Designing an antibody Fv against a DUF5655 domain-containing protein

The target, a DUF5655 domain-containing protein from Planctomycetia: MIIHRISGQKRKTLIEFYEPFDAQTDTAKIALPAMQEFLRRLMEIEGPELYAFTSHYRLNFVASDSHTVPVIARVIPGCTPLADGSPSPLIHVIYPPNEDVGRDDRSWPLKTAESVDDAIALLFAAFRESAFSPYNPD

The starting Fv, with heavy (H:) and light (L:) chains each numbered sequentially: VH: QVQLQQSGAELVKPGASVKLSCKASGYTDDYYDFYWVKQRPGQGLEWIGEIIPDDGTINFNEKFKSKATLTVDKSSSTAYMQLSSLTSEDSAVYYCTRDDDRFYWGQGTLVTVSA VL: DIQMTQSPASLSVSVGETVTITCRASENMLYYLAWYQQKQGKSPQLLVYAGYFLGDGVPSRFSGSGSGTQYSLKINSLQSEDFGSYYCQHYSDGSWTFGGGTKLEIK

The predicted pose of the binder on its target:
């Protein structure tokens, strides 16, 4: 899949953006490497050619070189509770189910993956189901 | 270093207008959105609105839609907020912030509305 | 719009204690939550964003936790410079909501 980082965010690649640093929290040090692997794997498989931008570690897929156009799907890094003794990364995928929901993503369908392979499957399902699907040019 | 520098304190009379500025510098990317926040003395933080320089989109907290006017000068990276028909309820510190990767805050501008 | 309740409204503690401040929302926040410290006469300073990520230069004694409708800020080994007001913020494109604040006083 070819993913173009929008021209407004050209100082880091998407993978570089998700690089953890030592001063971050334990949760971030678990969640960020999973996003890097997700992106590496996604770039190796067939899929639509899209643009992407980041906002507070959220990864946003869009059809054109702008952060102001409708989001096709959004990927959010997460983690299981640290108190469970064996915290593990989560990858959340959300998307607008119809054009009426606007920019407020609180009502968007939410799916959660516990592996990179499952997250990729969720993302491609979101691409097909999104109100702004790259497969529905109308 | 990323910095948001706001204009100086304002002392104004009821019914007047004031225009506040917020200049952004030290950005590493061209993507920036400006947000404005109000804080009355001894009280909490209240969102006023945002302006998106790329396409001119403005989103308001409905409470402030008739009170505030947001503009931006892209060439100087400066956002402006004009407050109209000032009353004592408008006496507050007004902050600007940006929302691209990290929340950076300006130092605030004190507006005092006094007869 | 999202409704947010921040607790406690005030807290009096001694240096070296551990403090937890909680923010509850009427809807799932999905990590769209930040924590700020504000000292009197100063602008808010970011502590935590996206639920869990420390802001630049923030000491590791600060941490965020939570999911869904409830998030917390924890301060381990409280220092004298940690007194002040704390605010949570839910942020979405085109709409921000702040918690009512917590005043942290050193006993």

All structures and outcomes described here come from computational prediction, and none has been measured.

Q: How would you characterise the effect of H:D54S on binding to the target?

A: Neutral: predicted binding is essentially unaltered. In CDR-H2, H:Asp54 lies against target His67 and hydrogen-bonds to it. The shorter serine only grazes target His67 and Thr68. That hydrogen bond seems to be worth little, perhaps because water can satisfy a loop histidine just as well. The starting design remains the incumbent, the best so far.

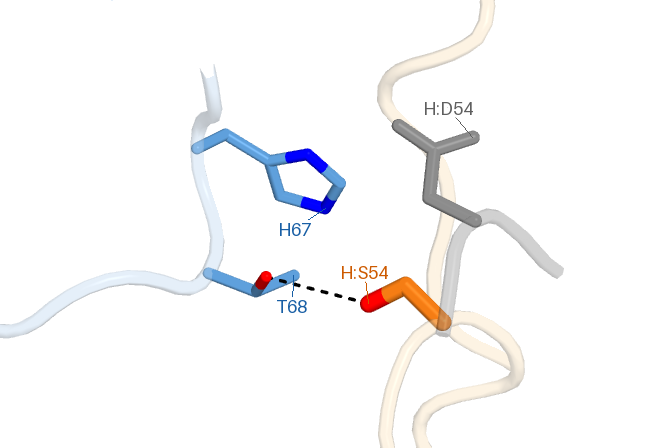
H:D54S near target His67 and Thr68, with the old side chain in gray, the new one in orange and target residues in blue. Only one of the repeated predictions is pictured each time, with dashes for its possible hydrogen bonds; the text follows the consensus of the predictions, so the two can differ.

Q: Is binding lost with L:Y32M?

A: No, it is predicted to be preserved. L:Tyr32 in CDR-L1 rests against target Arg58, Ile76 and Asp105, and hydrogen-bonds to Arg74 and Asp105. Methionine gives up those bonds but reaches target His56 and Arg58. Nearby, L:Asp93 gains a salt bridge to target Arg58, while L:Tyr49 leaves target His56. A long, flexible side chain apparently fills enough of the space to compensate. With no gain, the incumbent keeps its tyrosine.

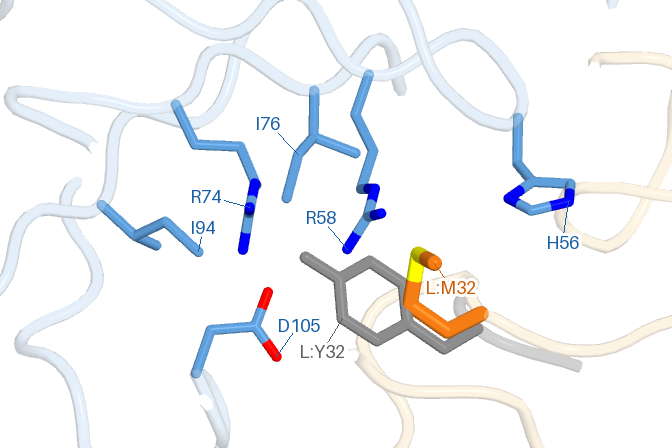
L:Y32M among target His56, Arg58, Arg74, Ile76 and Asp105.

Q: Does H:F103E do anything to binding at all?

A: Not really, it is modelled as neutral. H:Phe103 in CDR-H3 leans on target His56, which the glutamate hardly reaches. H:Asp99 also loses its hydrogen bond to that histidine, and H:Arg102 comes close to the like-charged target Arg11. The contacts do not explain why these changes cost so little. The incumbent stands.

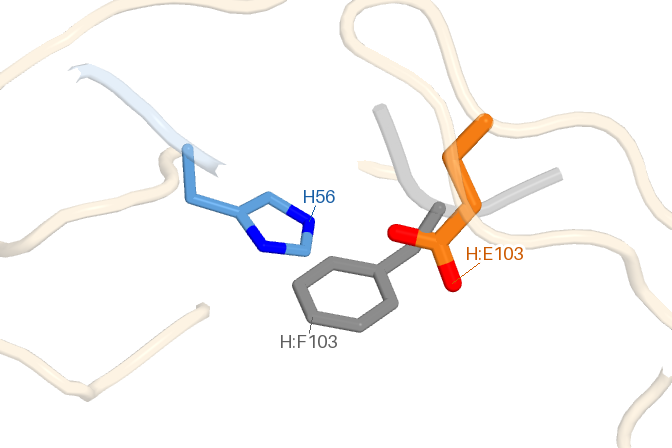
H:F103E beside target His56.

Q: How would you describe the impact of H:D55S on binding?

A: Negligible, going by the prediction. H:Asp55 in CDR-H2 sits against target Thr68, and serine keeps only a faint touch. CDR-H1 trades some contacts with target Gly8, Gln9 and Arg11 for a backbone hydrogen bond from H:Tyr31 to target His67. This part of the interface seems able to resettle at little cost, and the substitution is not adopted.

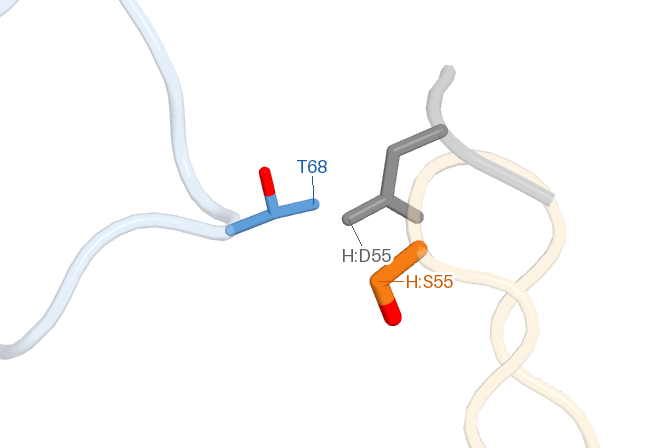
H:D55S beside target Thr68.

Q: In short, what is the expected effect of L:Y31K on binding?

A: It is expected to diminish binding. L:Tyr31 in CDR-L1 covers Ile76, Gly78 and His92 on the target's strands and hydrogen-bonds to His92. Lysine merely brushes that histidine. Its neighbours suffer too: L:Leu30 loses target Ile76 and Ile94, and L:Tyr32 loses its hydrogen bond to target Arg74. A flat ring probably suits this largely nonpolar patch better than a flexible, charged chain. The incumbent is unchanged.

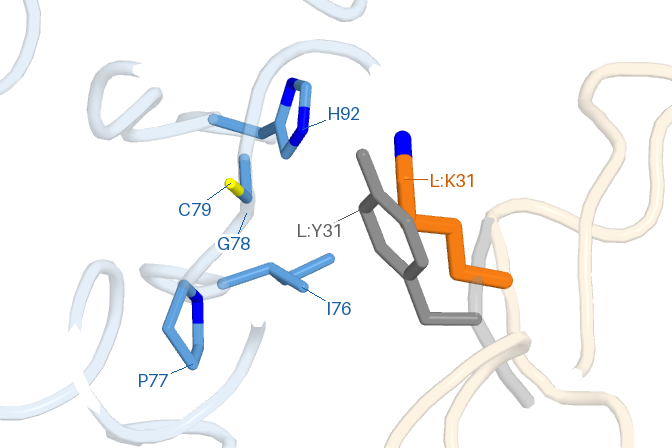
L:Y31K facing target Ile76, Gly78 and His92.

Q: Would H:T57Y help or hurt the interaction with the target?

A: Help, according to the prediction. H:Thr57 in CDR-H2 has no lasting contact with the target, whereas tyrosine reaches target Arg103 in a loop. Aromatic rings pair well with arginine, which may contribute, but the wider interface shifts too. L:Leu30 gains target His92 and L:Tyr52 gains target Ala31, while a salt bridge from L:Glu27 to target Arg106 and hydrogen bonds to target Gly8 and His67 disappear. This mutant becomes the incumbent.

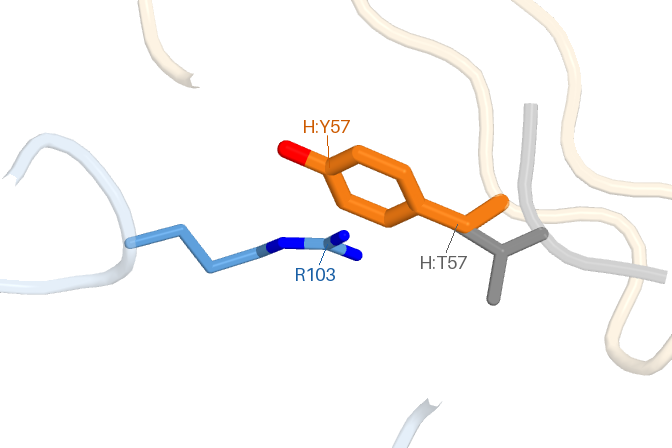
H:T57Y beside target Arg103.

Q: How would you characterise the effect of H:T28D?

A: Unfavourable: predicted binding suffers. H:Thr28 in CDR-H1 touches target Arg11, and aspartate keeps that contact while adding a salt bridge. Other polar contacts with target His67 and Arg106 return, although L:Tyr52 loses target Ala31. The contacts offer no clear reason for the decline, but they show that an extra charge pair does not guarantee a gain. The incumbent retains H:Thr28.

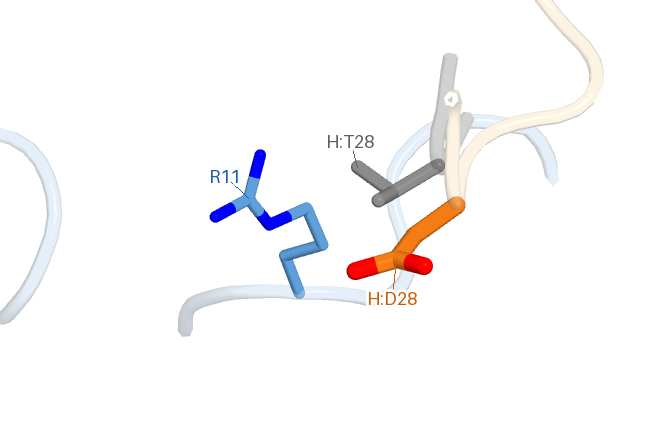
H:T28D beside target Arg11.

Q: Is binding lost with L:Y32T?

A: Yes, predicted binding declines sharply. In the incumbent, L:Tyr32 contacts target Arg58, Ile76 and Asp105, with a hydrogen bond to the last. Threonine keeps only Arg58. L:Leu30 also loses target His92, and L:Tyr52 loses the target's helical Ala28 and Ala31; new contacts elsewhere do not make up for this. Methionine was tolerated here in the starting design without the hydrogen bonds, so the likely problem is that threonine is too short to fill the space. The tyrosine stays.

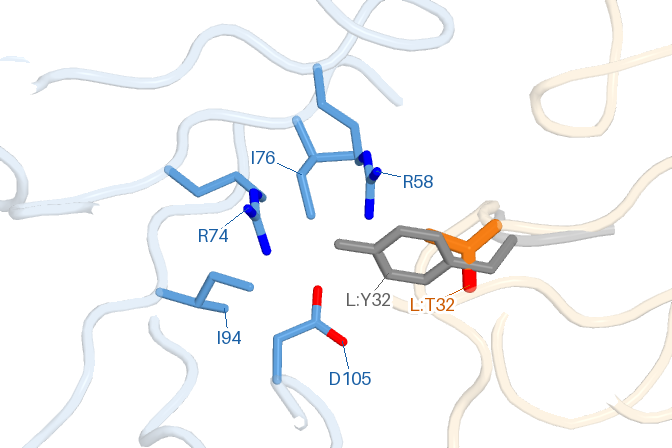
L:Y32T among target Arg58, Arg74, Ile76 and Asp105.

Q: Now that H:Tyr57 is present, does H:D55S do anything to binding?

A: Yes, it is predicted to weaken it. Both aspartate and serine lie against target Thr68. The mutant gains polar contacts with target Tyr57, His67 and Arg106, while L:Tyr52 loses target Ala31, so the contacts alone leave the result unexplained. The same substitution was neutral in the starting design, which suggests that its effect depends on its neighbours. The incumbent keeps H:Asp55.

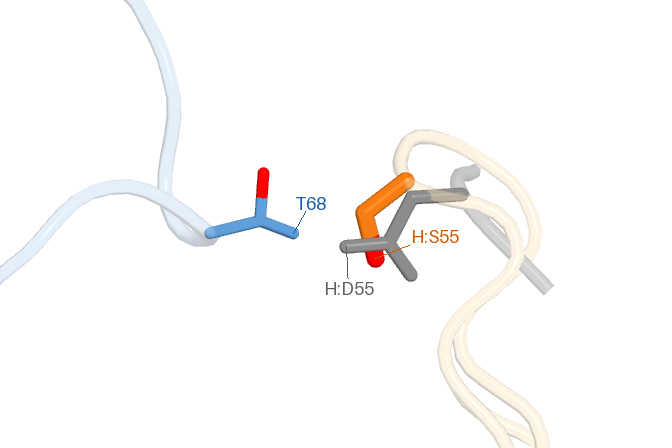
H:D55S next to target Thr68.

Q: How would you describe the impact of L:S92R on binding?

A: Positive, most likely, as modelled. L:Ser92 in CDR-L3 touches only target Arg106. Arginine keeps that contact and extends along target Asp105, forming a salt bridge with its side chain and a hydrogen bond with its backbone. Around it, L:Ile2 meets target Arg106, L:Glu27 regains its salt bridge to that residue, and L:Tyr32 again hydrogen-bonds to target Arg74. Contacts with target Gly8 and His92 are lost. Gripping both side chain and backbone plausibly steadies this target loop against the light chain. The mutant, carrying H:T57Y/L:S92R, is the new incumbent.

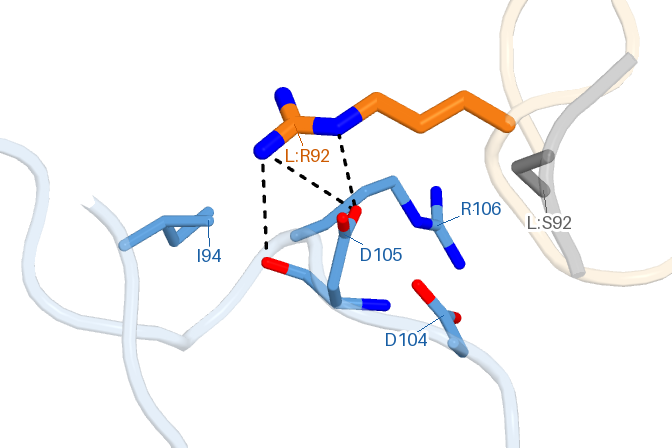
L:S92R alongside target Asp105 and Arg106.

Q: Briefly, what is the expected effect of H:D29P on binding?

A: It is expected to have no appreciable effect. In the incumbent, H:Asp29 of CDR-H1 only skims target Gly8, and proline makes no consistent contact. H:Tyr31 loses target Ile6 and L:Tyr32 fits less closely against target Asp105, without evident cost. The position appears peripheral enough to accept even proline's restricted backbone. The incumbent stands.

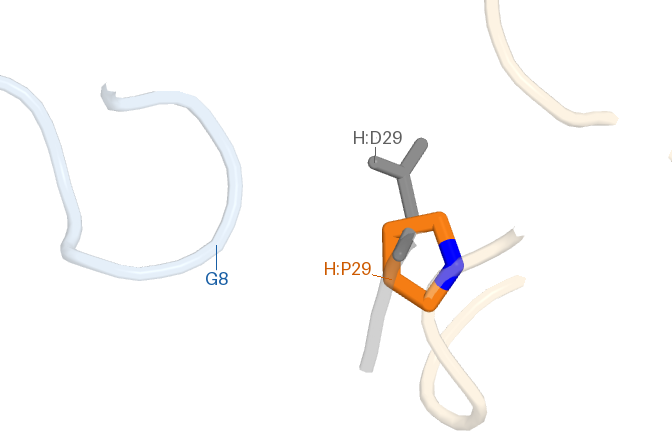
H:D29P near target Gly8.

Q: Would H:Y31R help or hurt the interaction?

A: Neither, really, in the prediction. H:Tyr31 in CDR-H1 spreads over target Ile6, Gly8, Gln9 and His67, with a hydrogen bond to Gln9. Arginine lies against target His67 and Thr68 instead, and H:Asp54 and H:Asp55 lose their contacts with those residues. H:Ile52 picks up target Arg103. These target loops seem to accept more than one arrangement of large side chains. The substitution is not carried forward.

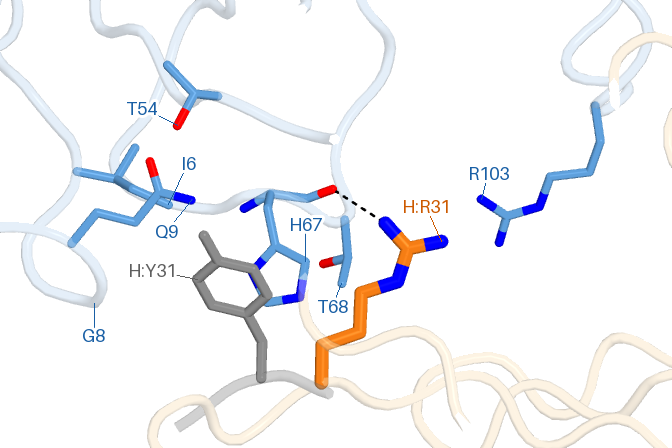
H:Y31R among target Ile6, Gly8, Gln9, His67 and Thr68.

Q: How would you characterise the effect of H:Y57V?

A: Neutral: computed binding is about the same. Valine gives up the contact that H:Tyr57 makes with target Arg103, but H:Asp33 and H:Glu50 now form salt bridges to that arginine. Contacts with target Ile6 and Thr68 are lost. The ring is therefore dispensable in this background, and what may matter is that some part of the binder engages target Arg103. The incumbent keeps H:Tyr57.

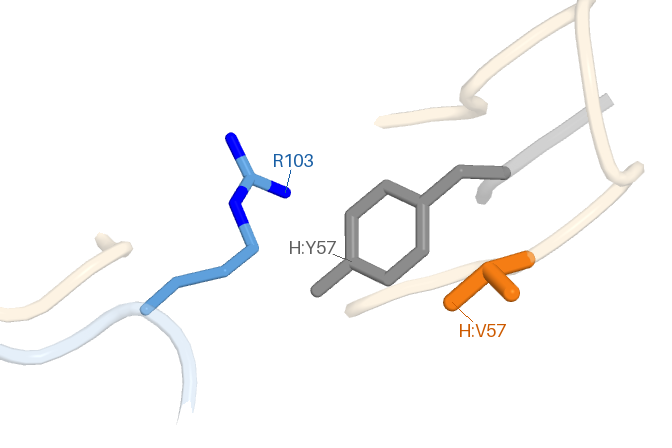
H:Y57V near target Arg103.

Q: Is binding lost with L:Y91R?

A: Yes, it is predicted to decline. L:Tyr91 in CDR-L3 nestles against target His56 and hydrogen-bonds to it. Arginine does neither, and brings its positive charge close to target Arg58. H:Asp99 also loses its snug fit against target His56, although H:Asp100 gains a backbone hydrogen bond there. Repulsion and the missing ring are the likely causes. Arginine found an acidic partner at the adjacent binder position, but here it faces a basic one. The incumbent is retained.

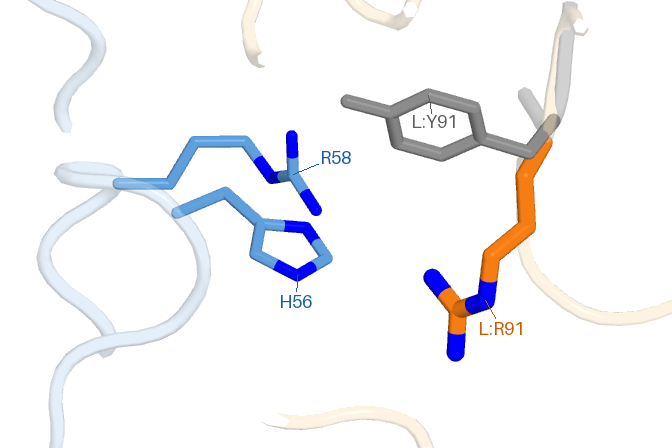
L:Y91R near target His56 and Arg58.

The best design overall carries H:T57Y/L:S92R. Its predicted binding is far better than that of the starting design, and its interface is modelled with confidence.

Its sequence: VH: QVQLQQSGAELVKPGASVKLSCKASGYTDDYYDFYWVKQRPGQGLEWIGEIIPDDGYINFNEKFKSKATLTVDKSSSTAYMQLSSLTSEDSAVYYCTRDDDRFYWGQGTLVTVSA VL: DIQMTQSPASLSVSVGETVTITCRASENMLYYLAWYQQKQGKSPQLLVYAGYFLGDGVPSRFSGSGSGTQYSLKINSLQSEDFGSYYCQHYRDGSWTFGGGTKLEIK

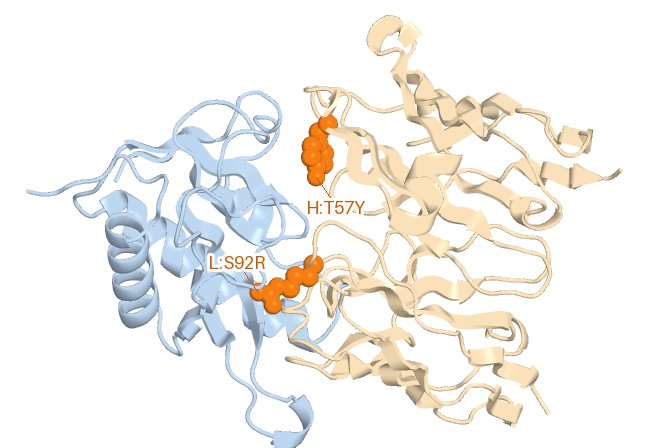
The whole final complex, with the target in pale blue, the binder in pale orange and the side chains that differ from the start as orange spheres.

For this target, the predictions favour a binder whose light chain carries much of the interface. They favour an aromatic ring at L:31 over the target's strands near Gly78, a large side chain at L:32 near target Arg58, and tyrosine at L:91 against target His56. Arginine at L:92 suits target Asp105. L:Tyr52, L:Phe53 and L:Leu54 cover the target's Gln24 to Leu32 region, though they were never varied. On the heavy chain, the predictions favour keeping H:Asp55 and giving target Arg103 a partner, either H:Tyr57 or nearby acidic residues. H:29, H:31, H:54 and H:103 each tolerate the substitution tried.

The predictions argue against a short side chain at L:32, lysine at L:31, positive charge beside target Arg58, and aspartate at H:28 despite its salt bridge.